The target is the bacterial gliding motility lipoprotein GldH.

Target sequence: MIKTLKRIGLLSLIAMFLSCSNDKVVYDESMIIANSSWNNQELPYFDVSIEDTLTAYNFYLNLRHLENYKYSNFYMFLHTTFPDGAKTHDTIELVLAYPDGRWTGKGSGSMRSNQILLNNDLHFPLKGEYRFEIEQAMREPVLNGITDIGLRFEKRYTE

Starting binder: GKKYRRIEIYLMPVQDGDEELVRLRVVYELEDRPGVELVSELDIRADEDPAFKRLVFDEFLRRFR

Modelled complex:
Amino acid sequence: MIKTLKRIGLLSLIAMFLSCSNDKVVYDESMIIANSSWNNQELPYFDVSIEDTLTAYNFYLNLRHLENYKYSNFYMFLHTTFPDGAKTHDTIELVLAYPDGRWTGKGSGSMRSNQILLNNDLHFPLKGEYRFEIEQAMREPVLNGITDIGLRFEKRYTE
Amino acid sequence: GKKYRRIEIYLMPVQDGDEELVRLRVVYELEDRPGVELVSELDIRADEDPAFKRLVFDEFLRRFR
């Protein structure tokens, strides 16, 4: 009896912490691209645990680049492996500069930060672990100038 | 929602080593990015449960509504 009540109390405390954090954010992680040199054979990956399959999610790509990044865009392949082993592959273009050449990203000095909404109505068909792998697709063996790449998933609450 | 100039949807068998897969391929062009062709693909085992395949296909295609 007492051990069961203590276990229930601990679980309630853990649930309370999860409820008190920024609870719409399910995942928000970035990886540093070493020396800002992205070998096309290296695929940063992100393992995302999804528990809620009934709500929609906002899906963002986070990207930081050096001021001297030489392109106005960034092409990537996104490879997703579902909990059951099903896979998706997506070609994605990120536009990083306006037509006049000004960077769309925030910041000054040596870096620009971008949070780009890729999908505002994403549903996951399965509960479980998803692996996302990002492949730079700029047709260069080594792409220079990207410092960080990351993914953010947050629940979309409709009002 | 995104606006599309063109959407082409293909369904094809794919062999990956000893695995037989069904590939759903969507080739599309966005109105605000003329001349830029984008591809999204879903691969699932051919022998996967039919109801589950339908669920995953339906959710995948929701991107393009």
């Amino acid at each position: 009896m007492i051990k069961t009540l203590k276990r229930i109390g601990l679980l309630s405390l853990i649930a309370m912490f999860l409820s008190c954090s920024n609870d719409k954010v399910v995942y928000d992680e970035s990886m540093i691209i070493a020396n800002s040199s992205w070998n096309n054979q290296e695929l940063p990956y992100f393992d995302v645990s999804i528990e809620d399959t009934l709500t929609a999610y906002n899906f963002y790509l986070n990207l930081r680049h050096l001021e001297n990044y030489k392109y106005s865009n960034f092409y990537m392949f996104l490879h997703t492996t579902f909990p059951d082993g099903a896979k998706t592959h997506d070609t994605i273009e990120l536009v990083l500069a306006y037509p006049d050449g000004r960077w769309t990203g925030k910041g000054s000095g040596s870096m620009r930060s971008n949070q780009i909404l890729l999908n505002n109505d994403l549903h996951f068909p399965l509960k479980g672990e998803y692996r996302f792998e990002i492949e730079q697709a700029m047709r260069e063996p080594v792409l220079n100038g990207i410092t960080d790449i990351g993914l953010r998933f947050e629940k979309r609450y409709t009002e | 929602g995104k606006k599309y100039r063109r959407i082409e949807i293909y369904l094809m068998p794919v062999q990956d080593g000893d695995e037989e897969l069904v590939r759903l391929r969507v080739v599309y062009e966005l109105e605000d990015r003329p001349g830029v062709e984008l591809v999204s693909e879903l691969d699932i085992r051919a022998d996967e449960d039919p109801a589950f395949k339908r669920l995953v296909f339906d959710e995948f295609l929701r991107r393009f509504r």

All structures and outcomes described here are computed predictions, not measurements, and real binding may differ.

## Design 1: V56M

The starting binder is the first reference for comparison. V56M alters a helix residue that rests against the target's Phe82 and Pro125. The substitution is predicted to stabilize the complex, and this design becomes the reference. Met56 keeps both partners, although binder Leu55 loses contact with Pro125. The longer, flexible side chain probably fits this hydrophobic patch better.

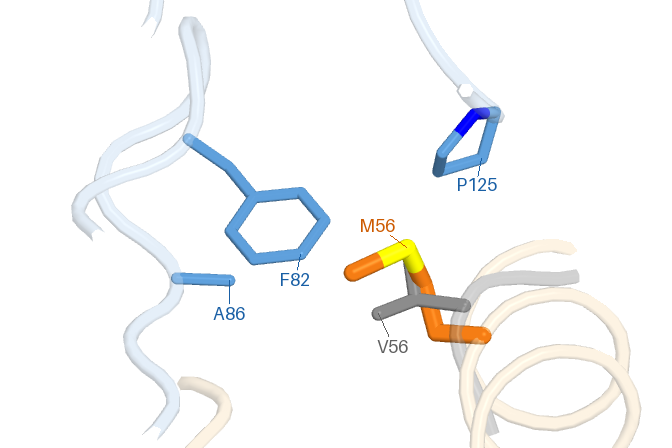
V56M, with the old side chain in gray, the new one in orange, and target Phe82, Ala86 and Pro125 in blue. Each close-up shows one of several predicted models, with close polar atoms joined by dashes; the description keeps to bonds found in a majority of the models.

## Design 2: D43G and F52I

Asp43, on the binder's third strand, forms a backbone hydrogen bond with target Lys87, while Phe52 on the helix lies against target Asp84 and Leu126. Together, D43G and F52I are expected to make little difference, so the reference stands. Gly43 keeps the bond, which needs no side chain. Ile52 only grazes its partners, a loss perhaps offset by new packing of binder Glu41 on target His89 and binder Leu55 on target Pro125.

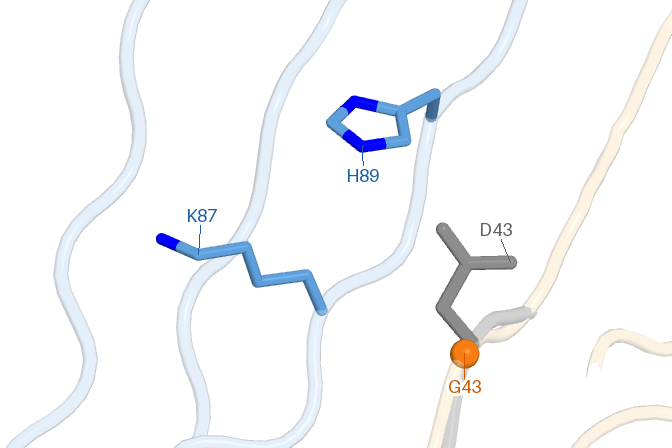
D43G beside target Lys87 and His89.

## Design 3: S40G

S40G removes a hydroxyl on the third strand that hydrogen-bonds to target Asp90. It is predicted to destabilize the complex greatly. Gly40 hardly reaches target His89 and Asp90, and binder Arg62 loses a hydrogen bond to the backbone of target Asp121. The missing serine bond is a likely cause, and glycine may also loosen the strand.

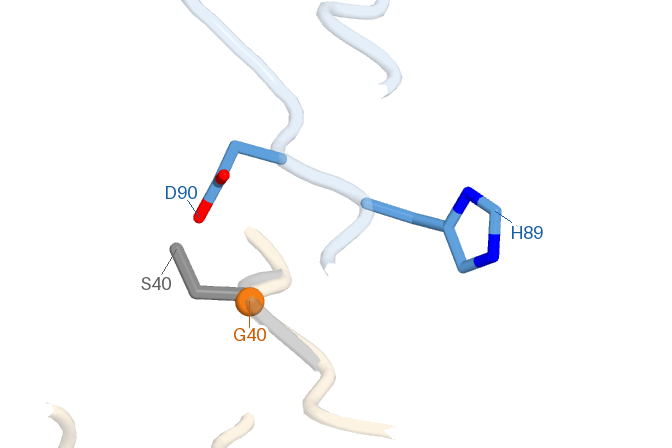
S40G with target His89 and Asp90.

## Design 4: V39P and P50E

Binder Val39 pairs its backbone with target Thr91, whereas Pro50 in the helix has no lasting target contact. Combining V39P with P50E is expected to hurt. Pro39 still bonds to Thr91 and Glu50 finds no partner, but binder Glu59 loses its packing against target His123, and Arg62 its bond to the target backbone. Proline may strain the strand, though the two effects cannot be separated.

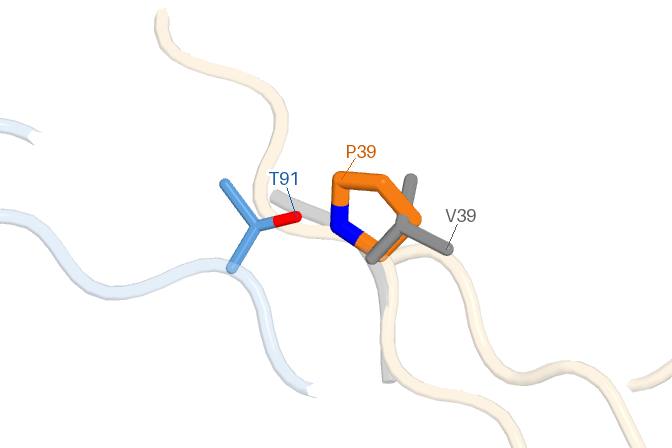
V39P next to target Thr91.

## Design 5: L38A and E59A

L38A and E59A shorten strand residue Leu38, which touches target Thr91, and helix residue Glu59, which touches target His123. A large destabilization is predicted. Neither alanine holds a contact, and the binder shifts on the target, plausibly because strand and helix lose support at once.

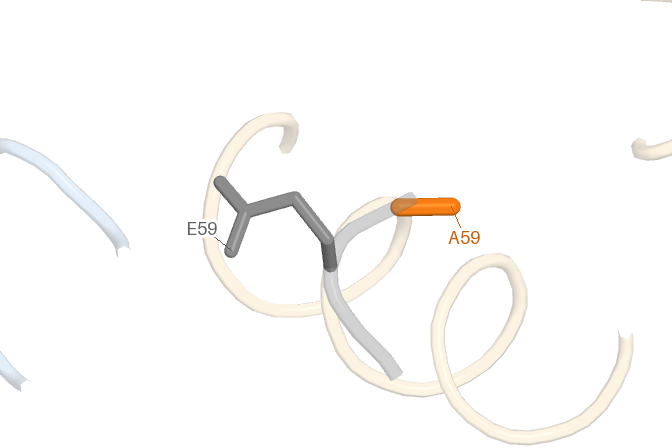
E59A, with the old binder overlaid on the new pose and no target residue near enough to draw.

## Design 6: E41L

E41L changes a strand residue whose backbone pairs with target His89. This is expected to hurt badly, and the binder can no longer be placed reliably on the target. Leucine could in principle make the same backbone bond, so the contacts do not explain the result.

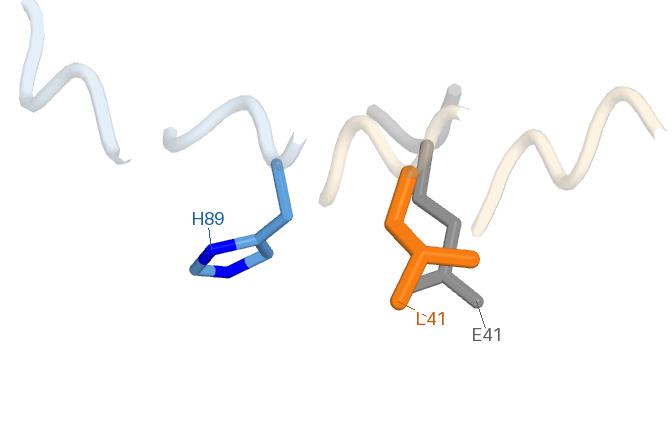
E41L overlaid on the earlier pose, near target His89.

## Design 7: F52Y

F52Y adds a hydroxyl to the ring that lies against target Asp84 and Leu126. Predicted stability is essentially unchanged, and the substitution is not kept. Tyr52 retains both contacts and adds a hydrogen bond to Asp84, which may only repay the cost of taking water away from the two polar groups.

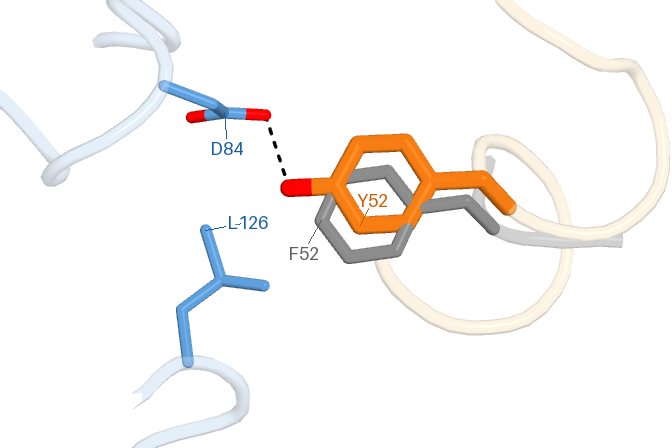
F52Y with target Asp84 and Leu126.

## Design 8: D32E

D32E lengthens a binder loop residue that has no persistent target contact. It is expected neither to help nor to hurt, so Asp32 stays. Glu32 carries the same charge and also lacks a partner, which probably accounts for the result.

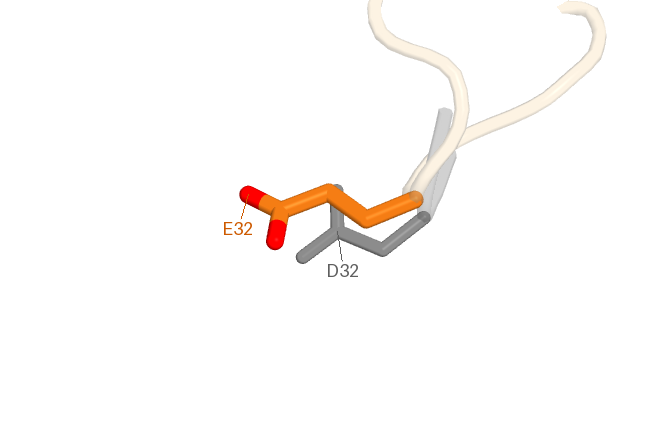
D32E, with no target residue close enough to show.

## Design 9: L38V and F52V

L38V shrinks the side chain resting on target Thr91, and F52V the one on target Asp84 and Leu126. The pair is predicted to destabilize the complex. Both valines merely brush their partners, and binder Val39 loses its backbone bond to Thr91. New packing by binder Leu55 and Met56 apparently cannot make up the difference.

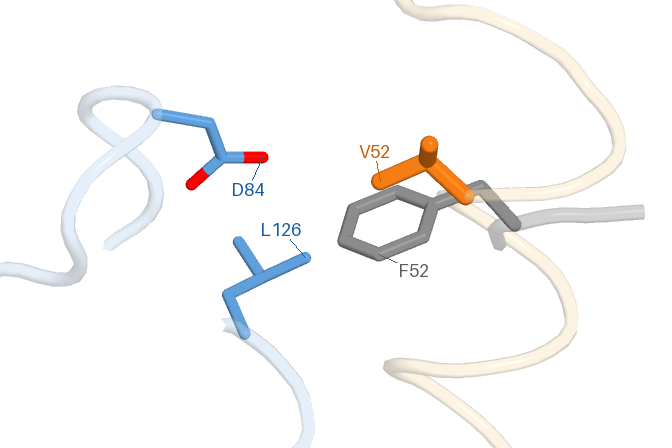
F52V beside target Asp84 and Leu126.

## Design 10: Y28G and R62L

Tyr28, on the binder's second strand, grazes target Thr91. Helix residue Arg62 forms a salt bridge with target Asp121 and hydrogen bonds to its backbone and to target His123. Y28G with R62L is expected to hurt severely. Neither new residue engages the target, and binder Glu59 comes away from His123. The lost polar network could be responsible, as could a fold weakened by glycine.

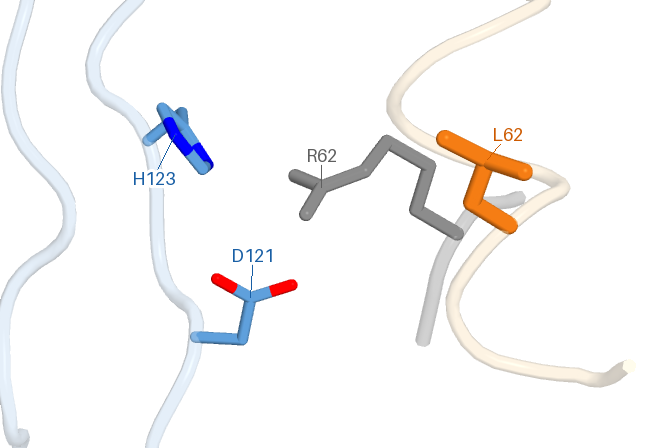
R62L with target Asp121 and His123.

## Design 11: S40L

S40L puts a hydrophobic side chain in place of the serine bonded to target Asp90. The complex is predicted to be much less stable, and no dependable binding arrangement emerges. Leucine cannot supply the hydrogen bond and may crowd the carboxylate.

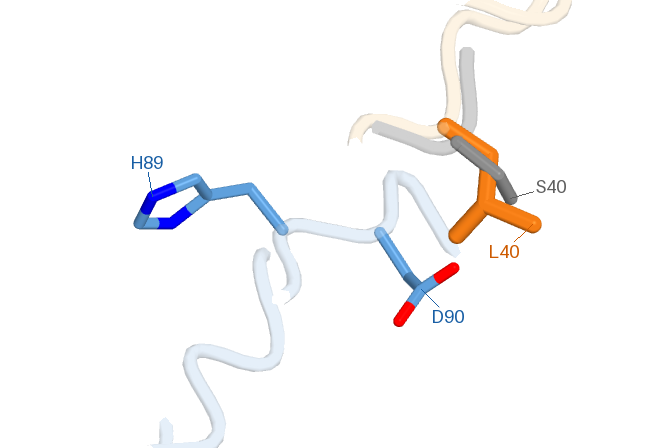
S40L overlaid on the earlier pose, with target His89 and Asp90.

## Design 12: S40Y

S40Y exchanges the same serine, the partner of target Asp90, for a larger residue with a hydroxyl. It is expected to hurt greatly, and the binder's placement becomes uncertain. Tyrosine presumably holds its hydroxyl too far out, on too bulky a ring, to stand in for serine.

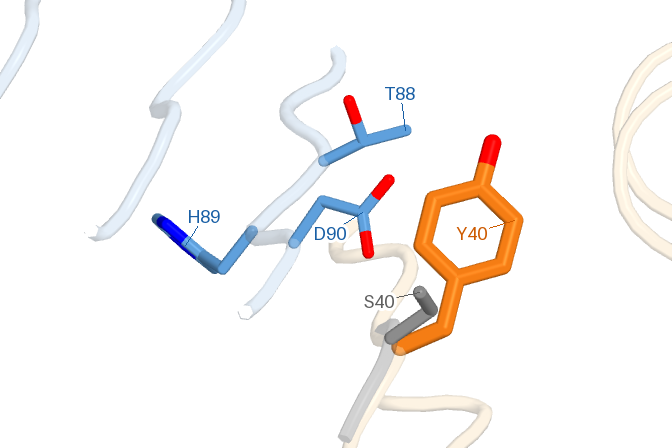
S40Y with target Thr88, His89 and Asp90.

## Design 13: V39N and M56V

V39N alters the strand residue paired with target Thr91, while M56V restores valine at target Phe82 and Pro125. Together they are predicted to destabilize the complex strongly. Asn39 keeps the backbone bond and adds a hydrogen bond to Thr91, but Val56 loses Phe82. The reversal likely forfeits the gain of design 1, and asparagine's low preference for strands may add to the cost.

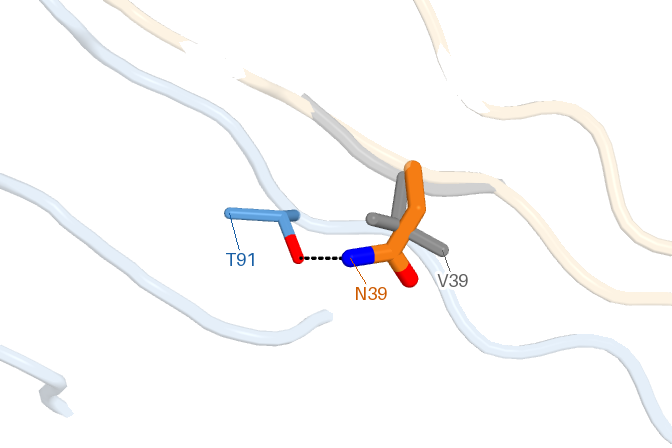
V39N next to target Thr91.

## Design 14: L38I and L42V

L38I and L42V replace strand leucines that lean on target Thr91 and Thr88, respectively. The combination is expected to hurt badly, leaving no trustworthy model of the complex. Side chains that branch close to the backbone may fit these sites poorly, though either substitution could be responsible.

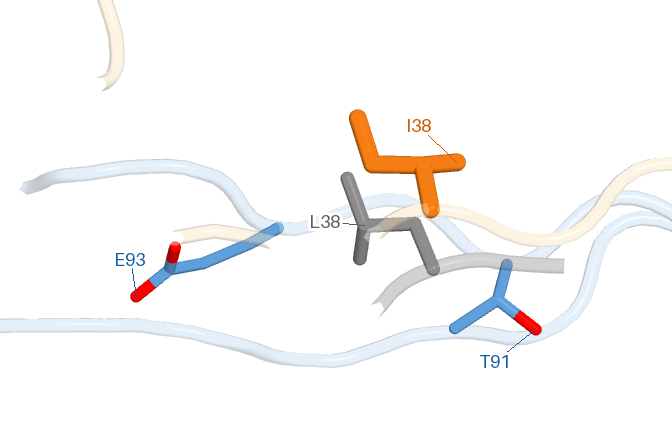
L38I with target Thr91 and Glu93.

## Design 15: E59N

E59N places a shorter, neutral side chain where the helix meets target His123. It is predicted to stabilize the complex and joins Met56 in the new reference. Asn59 hydrogen-bonds to the backbone of His123 and sits against target Pro125. Binder Arg62 gains packing on His123 while losing its bond to the target's Asp121 backbone. The likely advantage is a compact amide that can both donate and accept hydrogen bonds along this target loop.

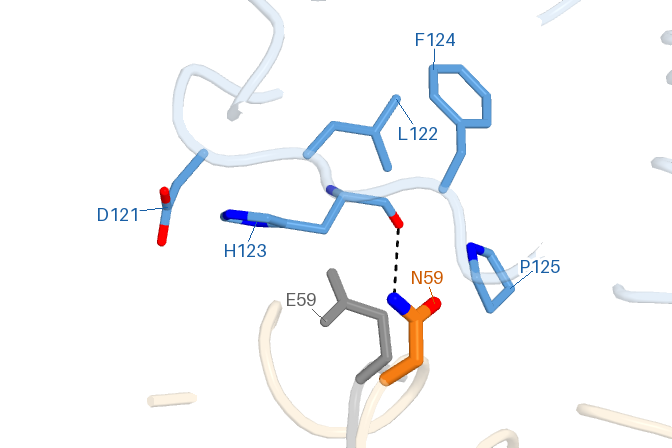
E59N beside target residues Asp121 through Pro125.

## Design 16: K2L

K2L changes a binder loop residue that just brushes target Leu118. No appreciable effect is expected, and the reference keeps Lys2. Leu2 makes no lasting contact, suggesting that the original one contributes little.

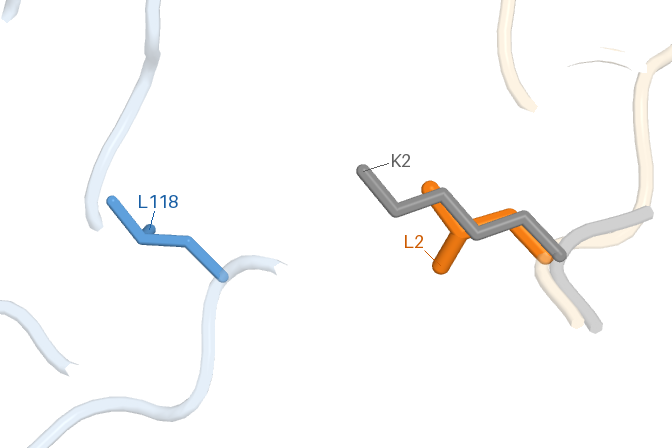
K2L with target Leu118.

## Design 17: E41R and N59R

E41R affects the strand residue paired with target His89, and N59R the helix residue at target His123 and Pro125. They are predicted to destabilize the complex greatly. The binder docks differently: Arg41 makes backbone bonds with target His89 and Thr91, while Arg59 reaches target Phe77, Gln136 and Met138 and forms a salt bridge with Glu135. These contacts apparently do not compensate for the original arrangement, and neither arginine can be singled out.

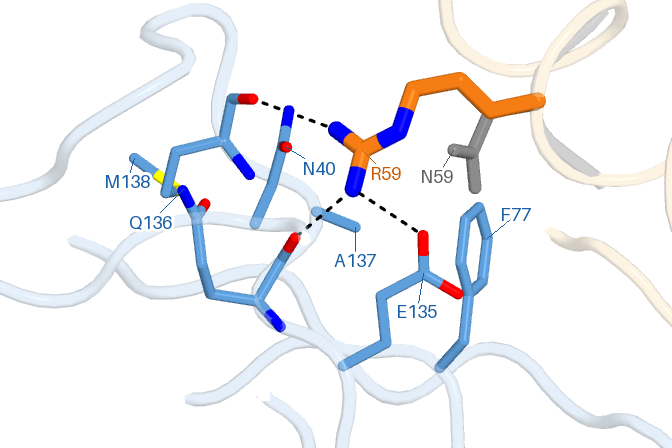
N59R, with the old binder overlaid on the new pose, among target residues including Phe77, Glu135, Gln136 and Met138.

## Design 18: S40E

S40E substitutes an acidic residue for the serine that bonds to target Asp90. This is expected to hurt severely. Glu40 presses against Asp90, and repulsion between the carboxylates probably outweighs a new hydrogen bond from binder Asp43 to target His89.

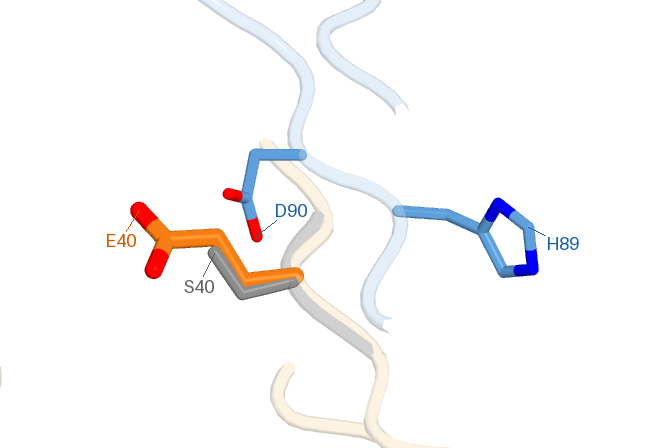
S40E with target His89 and Asp90.

## Design 19: E48R and F52Y

E48R reverses the charge of a loop glutamate close to target Asp84, and F52Y modifies the ring touching target Asp84 and Leu126. The pair is expected to help, and both enter the reference. Arg48 forms a salt bridge with Asp84, while Tyr52 hydrogen-bonds to it and packs against it, no longer resting on Leu126. Since F52Y alone is neutral in design 7, turning repulsion into attraction is a plausible explanation, but E48R is never tested alone.

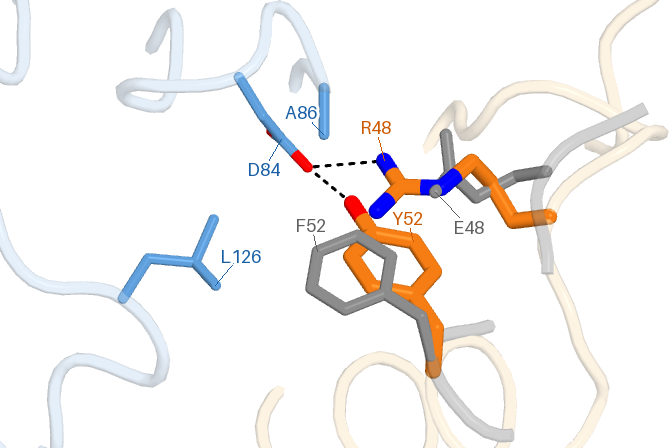
E48R and F52Y with target Asp84, Ala86 and Leu126.

## What the predictions favor

The best overall is design 19, which carries E48R, F52Y, V56M and E59N and is predicted to form a far more stable complex than the starting binder.

Final binder: GKKYRRIEIYLMPVQDGDEELVRLRVVYELEDRPGVELVSELDIRADRDPAYKRLMFDNFLRRFR

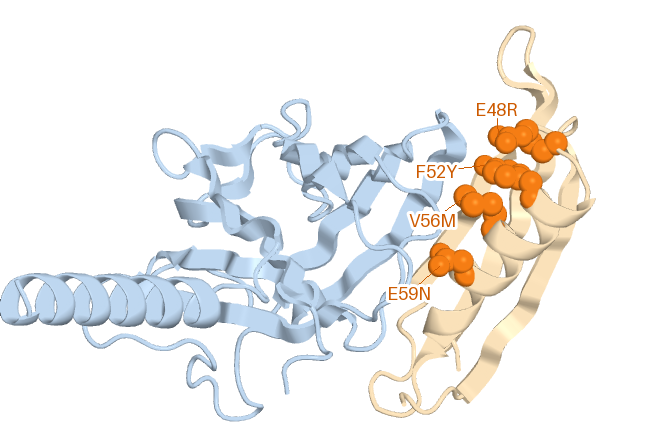
The final complex, with the target in pale blue, the binder in pale orange, and side chains that differ from the start as orange spheres.

The predictions favor a binder strand that pairs with the target's own, through backbone bonds from Val39, Glu41 and Asp43 to target Thr91, His89 and Lys87. Position 40 appears to need a small hydrogen-bond donor for target Asp90, since glycine, leucine, tyrosine and glutamate all fall far short of serine. Glu41 is best retained, as are Leu38, Val39 and Leu42, although the evidence for those three comes only from paired substitutions.

On the binder's helix, the favored residues are a long hydrophobic methionine at 56 for target Phe82, Pro125 and Leu126, and a short amide at 59 for the backbone of target His123. Position 52 accepts either phenylalanine or tyrosine. The best design also meets the target's acids with positive charge, pairing binder Arg33, Arg48, Arg62 and Arg63 with target Glu93, Asp84, Asp121 and Asp90, respectively. The changes to avoid are those that bring bulk or negative charge against Asp90, put poor strand formers in the pairing strand, or trim the packing of strand and helix together.